# Fitting a nanobody to BamE, edit by edit

The surface this nanobody covers on BamE is a largely hydrophobic patch where a helix lies beside several β-strands, bordered by a stretch rich in glycine and serine. The target, outer membrane protein assembly factor BamE, comes from unclassified Betaproteobacteria.

Target sequence: MKLRTSLIATLLLAACASHSGSGLAPGEARREQVQALMGPPALSWKDADGSVQLAYPLGPAGFDTYMVKLGPDGRLQSIANVLDEQTFARIRAGMTKDEVLRLIGPPDYSRSAYFKARDELAWEWRFREIYGNPARFAVLFDATAGSVRNTMILPEHYPKD

Starting nanobody: QVQLVESGGGLVQAGGSLRLSCAASGITYPLPGMAWYRQDPGKQRALVARINILGRTKYDDSVKGRFTISRDNAKNTVHLQMNSLKPEDTAVYYCNALDLIASEDYWGQGTQVTVSS

Modelled complex:
């Protein structure tokens, strides 16, 4: 009894643990496996259809934010760096702060700036432009309404005043 | 079809350095995990170092401070800088990549590292 039960359980566990830690059948990776590998997300969203989106920024000085999407069935569908010009182009005047976070993840809040004369809040992200050089992307908000006014791509080093 | 191709192995004297490289082809999205394993004759492959897509690393205790893993997410390449090599580091080194979208492990063919005294 003990030996047979232990052997069966050991064999099943060993089979599950024999790979680089996945232990899953093809196409079955879920949130738990993502978080085991990548840690807790910085932000998450759950949609009405049961889909989940997780944001993984590489930190305040990083050049990438990986967005992870899980379908309504809980399976991992995609991982993509969203800090690129194609994604930035989807940010339009009138969007909320939450809509911006959903598209490109959290900014480096330590580099946020408030411009009193314009009543304007600027968020910024670092990214690599298409030639691979460092650059910054800024989203300018109406600081009272919290809505996007404009966006811009800036050199890595630029004056904020 | 995803393929991993290792390079950079060879023969080196103790105290020397090698840089292993591995490139993944046949994939259009970044791989969540990449790693280097070693295999000694008659043994299972053992983790040497791993790095996730966020750059977080883990090393076997025997290589900490001597080996550095790094990756280029856009190219799906991983590197192992092997410094202060010892004869004990002699093994076949395998590149590994974890594809959480396909739920697959990919393995290279291996590259021999030989450290002579």
């Amino acid at each position: 009894m003990k030996l047979r039960t232990s052997l069966i359980a050991t064999l099943l566990l060993a089979a599950c643990a024999s790979h680089s830690g996945s232990g899953l059948a093809p196409g079955e990776a879920r949130r738990e496996q993502v978080q085991a590998l990548m840690g807790p997300p910085a932000l998450s969203w759950k949609d009405a259809d049961g889909s989940v989106q997780l944001a993984y920024p590489l930190g305040p000085a990083g050049f990438d934010t990986y967005m992870v999407k899980l379908g309504p069935d809980g399976r991992l569908q995609s991982i993509a760096n969203v800090l690129d010009e194609q994604t930035f182009a989807r940010i339009r005047a009138g969007m909320t702060k939450d809509e911006v976070l959903r598209l490109i993840g959290p900014p480096d809040y330590s580099r946020s700036a408030y411009f009193k004369a314009r009543d304007e809040l600027a968020w910024e992200w670092r990214f690599r432009e298409i030639y691979g050089n460092p650059a910054r992307f800024a989203v300018l908000f109406d600081a009272t309404a919290g809505s996007v006014r404009n966006t811009m791509i800036l050199p890595e080093h630029y004056p904020k005043d | 079809q995803v393929q991993l191709v290792e390079s950079g192995g060879g023969l080196v004297q103790a105290g020397g350095s090698l840089r292993l490289s591995c490139a993944a082809s046949g994939i259009t999205y970044p791989l969540p995990g990449m790693a280097w394993y070693r295999q000694d004759p008659g043994k299972q492959r053992a983790l040497v170092a791993r790095i996730n897509i966020l750059g977080r690393t883990k090393y076997d205790d025997s290589v900490k401070g001597r080996f550095t893993i790094s990756r280029d997410n856009a190219k799906n390449t991983v590197h192992l800088q092997m410094n202060s090599l010892k004869p004990e580091d002699t093994a076949v080194y395998y590149c590994n990549a974890l594809d959480l979208i396909a739920s697959e492990d990919y393995w290279g063919q291996g590259t021999q590292v030989t450290v002579s005294s």

Numbering runs sequentially along each chain, with no antibody scheme. The target's helix presents Q33, V34, L37 and M38, while its strands and loops add Y56, L58, Y66 and L76 through I79. All structures and outcomes here are computed rather than measured, reflecting how a predictive model judges each variant's interface. Each design is built on, and compared with, the best so far: the incumbent.

## 1. G to A at position 33

The binder's G33, in CDR1, only grazes target L37. With alanine, the design is predicted to bind better and becomes the incumbent. The added methyl rests against L37, probably filling a small gap, although binder N52 stops packing against that leucine.

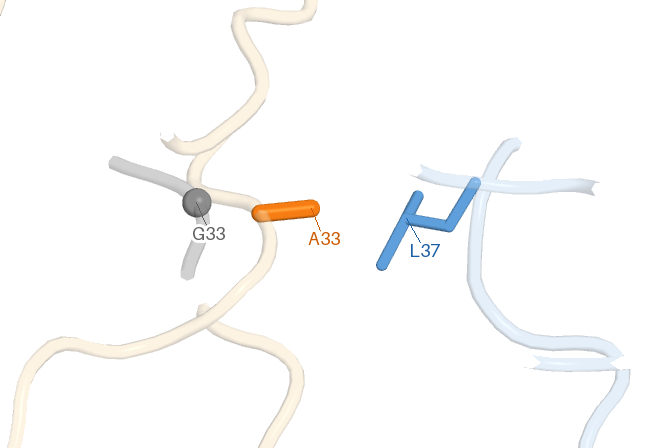
G to A at position 33 beside target L37, with the old residue gray, the new one orange and the target blue. The close-ups each come from a single predicted structure, whose polar contacts are dashed; only those that persist from model to model count as bonds in the text.

## 2. N to A at position 52

In CDR2, N52 hydrogen bonds to the backbone of target L37. The edit is predicted to be very harmful and is dropped. No reliable binding arrangement emerges. Alanine's side chain cannot make that bond, which suggests the asparagine helps anchor CDR2 to the helix.

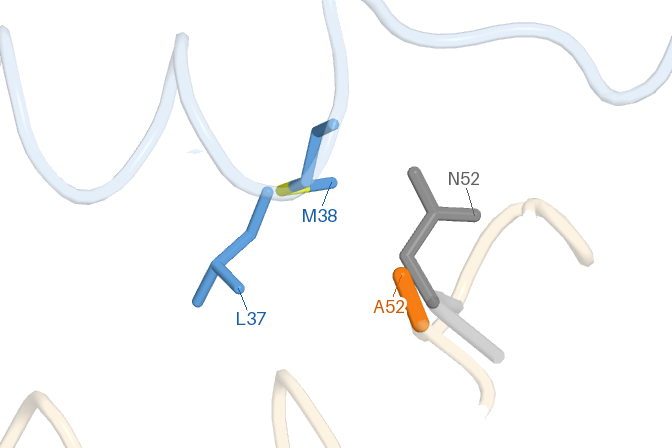
N to A at position 52, with target L37 and M38.

## 3. R to G at position 50, L to V at position 98

R50 in CDR2 has no consistent target partner, while L98 in CDR3 leans on target L37. This pair underperforms badly in silico and is discarded. The model cannot place the binder with confidence. Valine may fall short of L37, or glycine may loosen the base of CDR2.

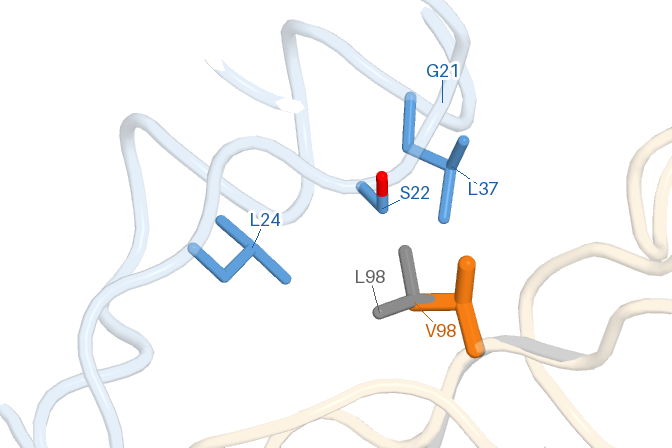
L to V at position 98, overlaid on the incumbent's pose, with target G21, S22, L24 and L37.

## 4. P to A at position 32

CDR1's P32 brushes target L37 and I79. Alanine is predicted to be harmless but no real gain, so proline stays. The binder shifts, A32 still skims L37, and binder N52 regains its packing there. The proline ring itself seems dispensable.

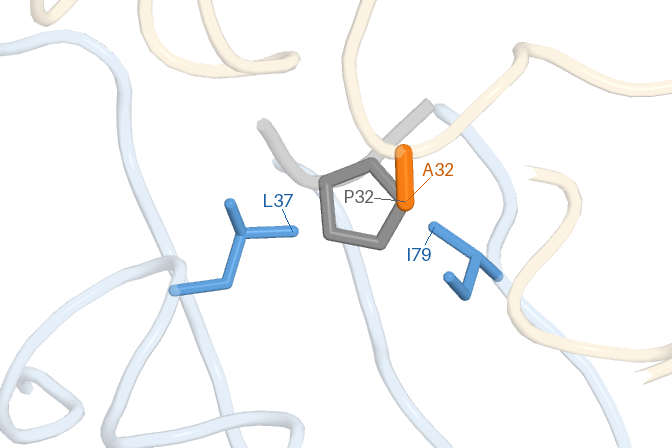
P to A at position 32, with target L37 and I79.

## 5. P to E at position 30

P30, also in CDR1, sits against target Y66. The design is predicted to bind far worse, and the incumbent stands. No dependable pose remains to inspect. Proline rings pair well with aromatic rings, and a flexible, charged glutamate is probably a poor substitute.

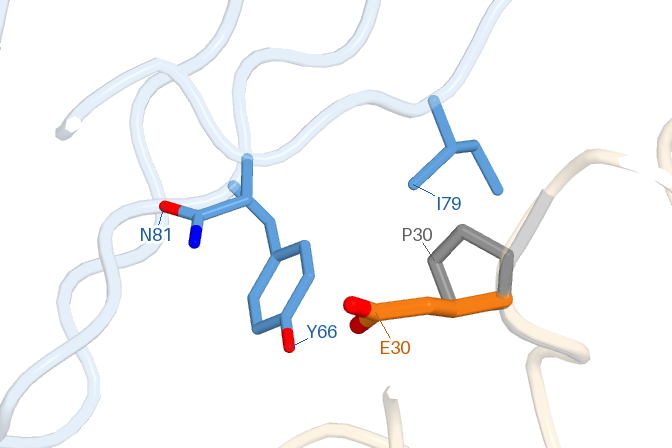
P to E at position 30, overlaid on the incumbent's pose, with target Y66, I79 and N81.

## 6. P to D at position 32, L to S at position 54

P32 lightly meets target L37 and I79, and CDR2's L54 nestles against target M38 and Y56. Together the edits are predicted to be very harmful, and neither is kept. The binder's placement becomes uncertain. Both put polar groups near greasy surface, so either could be responsible.

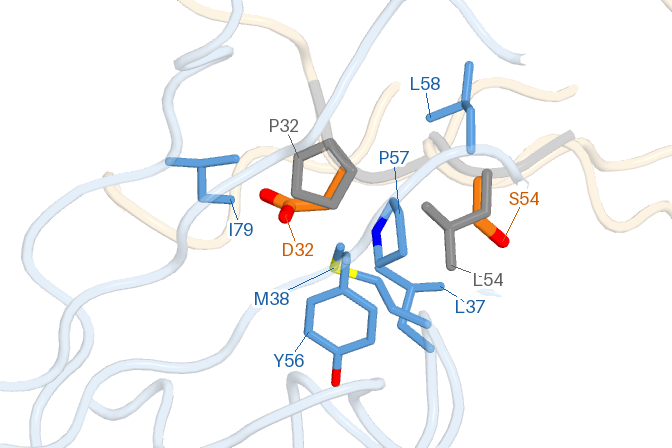
P to D at position 32 and L to S at position 54, overlaid on the incumbent's pose, with target L37, M38, Y56 and I79.

## 7. L to D at position 100, S to G at position 103

In CDR3, L100 lies among target A29, V34, L37 and L76. Binder S103 rests on target P26 and hydrogen bonds to the backbone of G27 and E28. The design underperforms severely in silico and is set aside, with no trustworthy pose. Burying a charge and removing a bonding hydroxyl are both plausible costs.

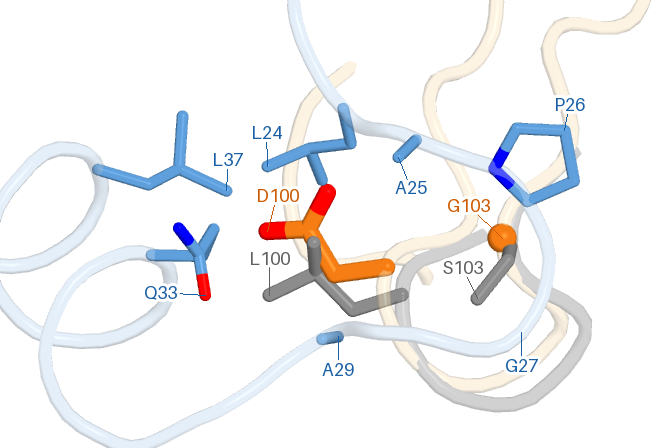
L to D at position 100 and S to G at position 103, overlaid on the incumbent's pose, with target P26, G27, A29 and L37.

## 8. L to F at position 100

The same leucine, surrounded by target A29, V34, L37 and L76, becomes aromatic. This design is predicted to bind much worse, so leucine remains. The model finds no convincing fit. Being hydrophobic is apparently not enough here, perhaps because the rigid ring is too bulky.

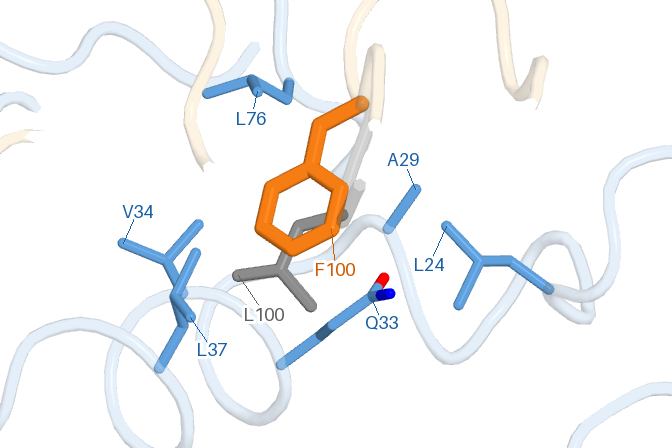
L to F at position 100, with target A29, V34, L37 and L76.

## 9. R to E at position 50, D to L at position 105

R50 makes no lasting target contact, and CDR3's D105 just reaches target G21 and S22. The pair is predicted to be very harmful and is rejected. The binder has no well-defined pose, which these sparse contacts do not explain. Both designs that replace R50 fare badly, hinting at a role within the nanobody, but neither isolates it.

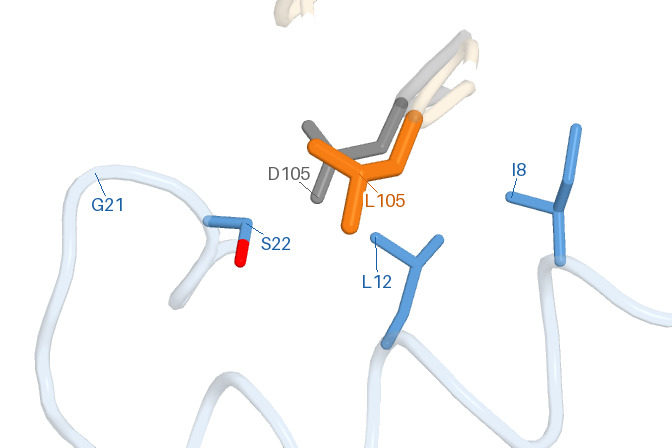
D to L at position 105, overlaid on the incumbent's pose, with target I8, L12, G21 and S22.

## 10. L to M at position 98, I to D at position 101

L98 contacts target L37, while I101, further along CDR3, lies against target L76 and S78. In silico, the design underperforms by a wide margin and is dropped. Its placement is unreliable. Aspartate probably forfeits the nonpolar packing of I101, though methionine may contribute to the loss.

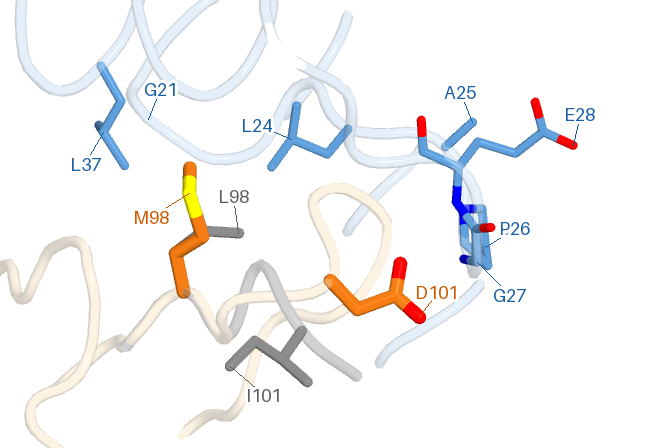
L to M at position 98 and I to D at position 101, overlaid on the incumbent's pose, with target L24, P26, G27 and L37.

## 11. L to D at position 100

This edit from design 7 now comes alone, replacing the leucine that meets target A29, V34, L37 and L76. It is predicted to be very harmful, and the incumbent holds. Again no credible pose forms, probably because a carboxylate is costly to bury among nonpolar groups. Aspartate is enough to account for design 7, leaving the effect of glycine at 103 unknown.

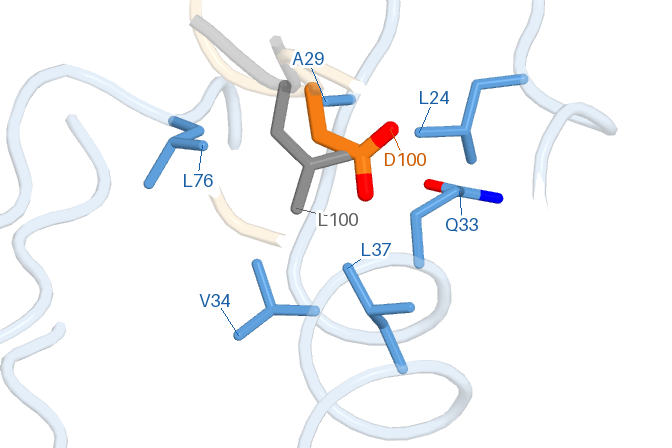
L to D at position 100, overlaid on the incumbent's pose, with target A29, V34, L37 and L76.

## 12. P to I at position 32, E to K at position 104

P32 has only glancing contact with target L37 and I79, and CDR3's E104 has no regular partner. The design outperforms the incumbent in silico, and both edits carry forward. In a shifted pose, I32 packs against target L37 and M38, K104 grazes target S22, and binder L54 gains target L58. Fuller hydrophobic coverage of the helix is a likely reason, but the charge reversal could also matter.

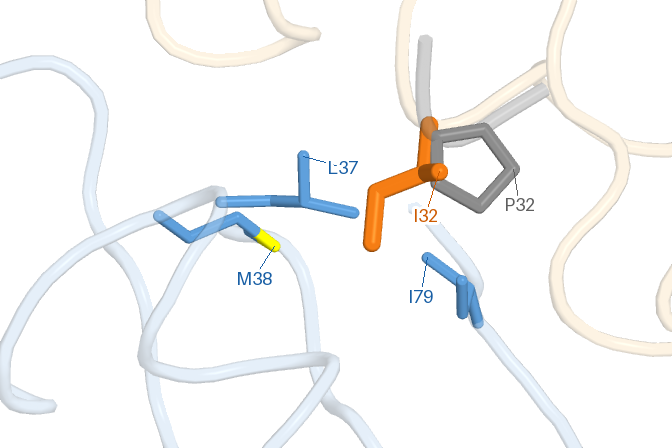
P to I at position 32, with target L37, M38 and I79.

## 13. L to D at position 98

In the new incumbent, L98 rests against target S22 and L37. Aspartate is predicted to be harmful and is not kept. D98 holds no stable contact, and the binder moves. Its I101 picks up target Q77, but L100 loses target L76 and S103 loses its bond to the backbone of target E28. Leucine here may help seat the rest of CDR3.

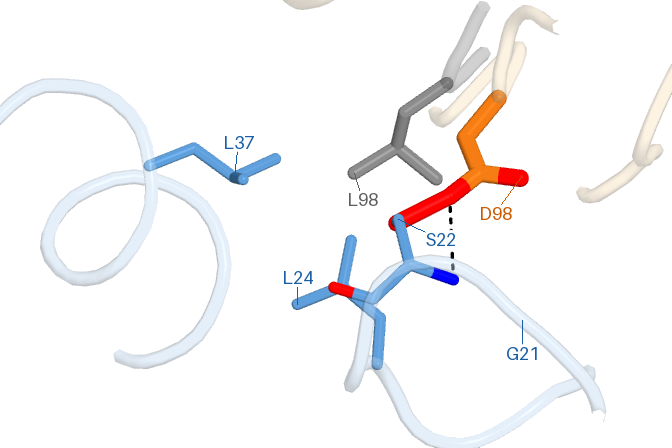
L to D at position 98, with target G21, S22, L24 and L37.

## 14. I to L at position 53, D to N at position 105

CDR2's I53 touches target M38 and Y66, while D105 skims target S20, G21 and S22. The result is predicted to bind better and takes over as incumbent. L53 keeps the same partners, and N105 has no persistent contact. As the pose adjusts, binder I101 gains target Q77 and S103 loses its bond to the backbone of target E28. Leucine's branching may fit better, or removing the charge may help; the contacts do not settle it.

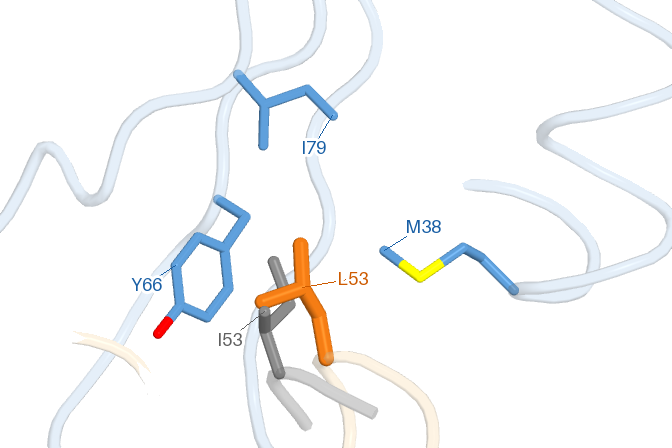
I to L at position 53, with target M38, Y66 and I79.

## 15. L to V at position 53, L to T at position 100

L53 sits against target M38 and Y66, and L100 now rests on target Q33. This design is predicted to bind far worse, so both leucines stay. The pose changes, with V53 retaining its partners and T100 meeting target L24 and A29. Either shorter, β-branched side chain may fill its space less well than leucine.

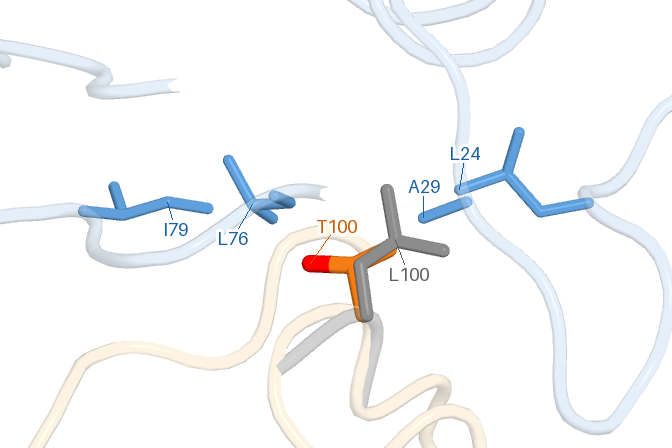
L to T at position 100, with the incumbent overlaid on the new pose beside target L24, A29, L76 and I79.

## 16. I to Y at position 101

I101 lies along target L76, Q77 and S78. Tyrosine underperforms in silico, and isoleucine is retained. In the altered pose, Y101 keeps L76 and Q77, loses S78, and forms a backbone-to-backbone hydrogen bond with target G27. The new bond apparently does not make up for a poorer fit of the large ring.

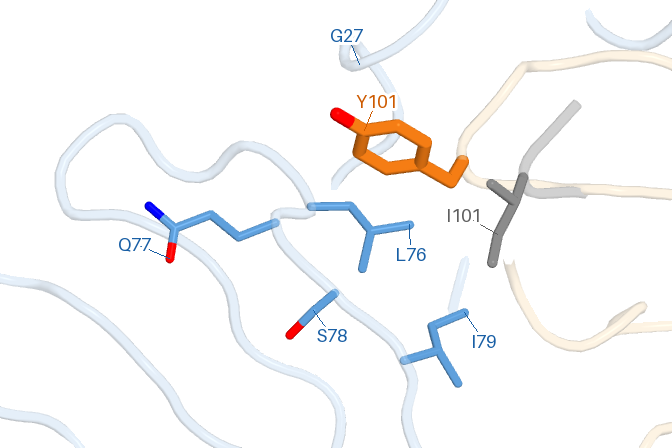
I to Y at position 101, with target G27, L76, Q77 and S78.

## The resulting nanobody and what BamE wants

Design 14 is the overall best. It has a confidently modelled interface and is predicted to bind far better than the start. It carries P to I at position 32, G to A at position 33, I to L at position 53, E to K at position 104 and D to N at position 105.

Final sequence: QVQLVESGGGLVQAGGSLRLSCAASGITYPLIAMAWYRQDPGKQRALVARINLLGRTKYDDSVKGRFTISRDNAKNTVHLQMNSLKPEDTAVYYCNALDLIASKNYWGQGTQVTVSS

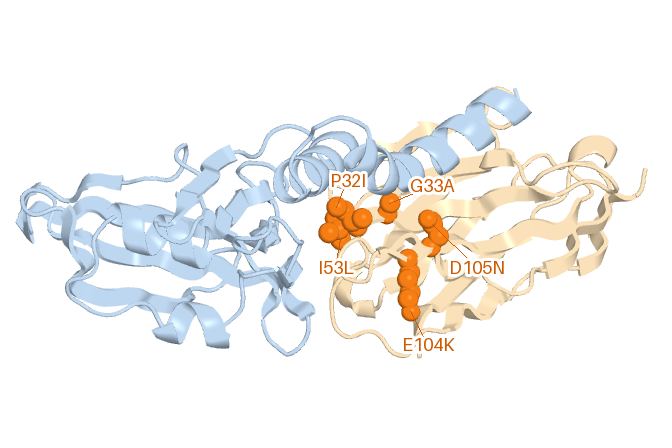
The whole final complex, with the target pale blue, the binder pale orange and side chains that differ from the start as orange spheres.

The predictions favor closely fitted hydrophobic side chains across BamE's helix and strands. In CDR1, that means P30 against target Y66 and I79, alanine over glycine at 33, and I32 across target V34, L37, M38 and I79. In CDR2, L53 and L54 together cover target M38, Y56, L58 and Y66. CDR3 does best with leucine at 98 and 100, and isoleucine at 101 along target L76 through S78. Of the retained edits, only alanine at 33 is shown to help on its own, since the others arrive in pairs.

The predictions also favor keeping binder N52, with its hydrogen bond to the backbone of target L37. Framework N73 bonds to target Y66 as well, though no design tests it.

They disfavor acidic residues at binder positions 30, 98 and 100, and aromatic rings at 100 and 101. Paired edits also suggest caution about shortening the interface leucines, making 32, 54 or 101 polar, or replacing R50. In these models, BamE mostly rewards aliphatic side chains of matching size and shape.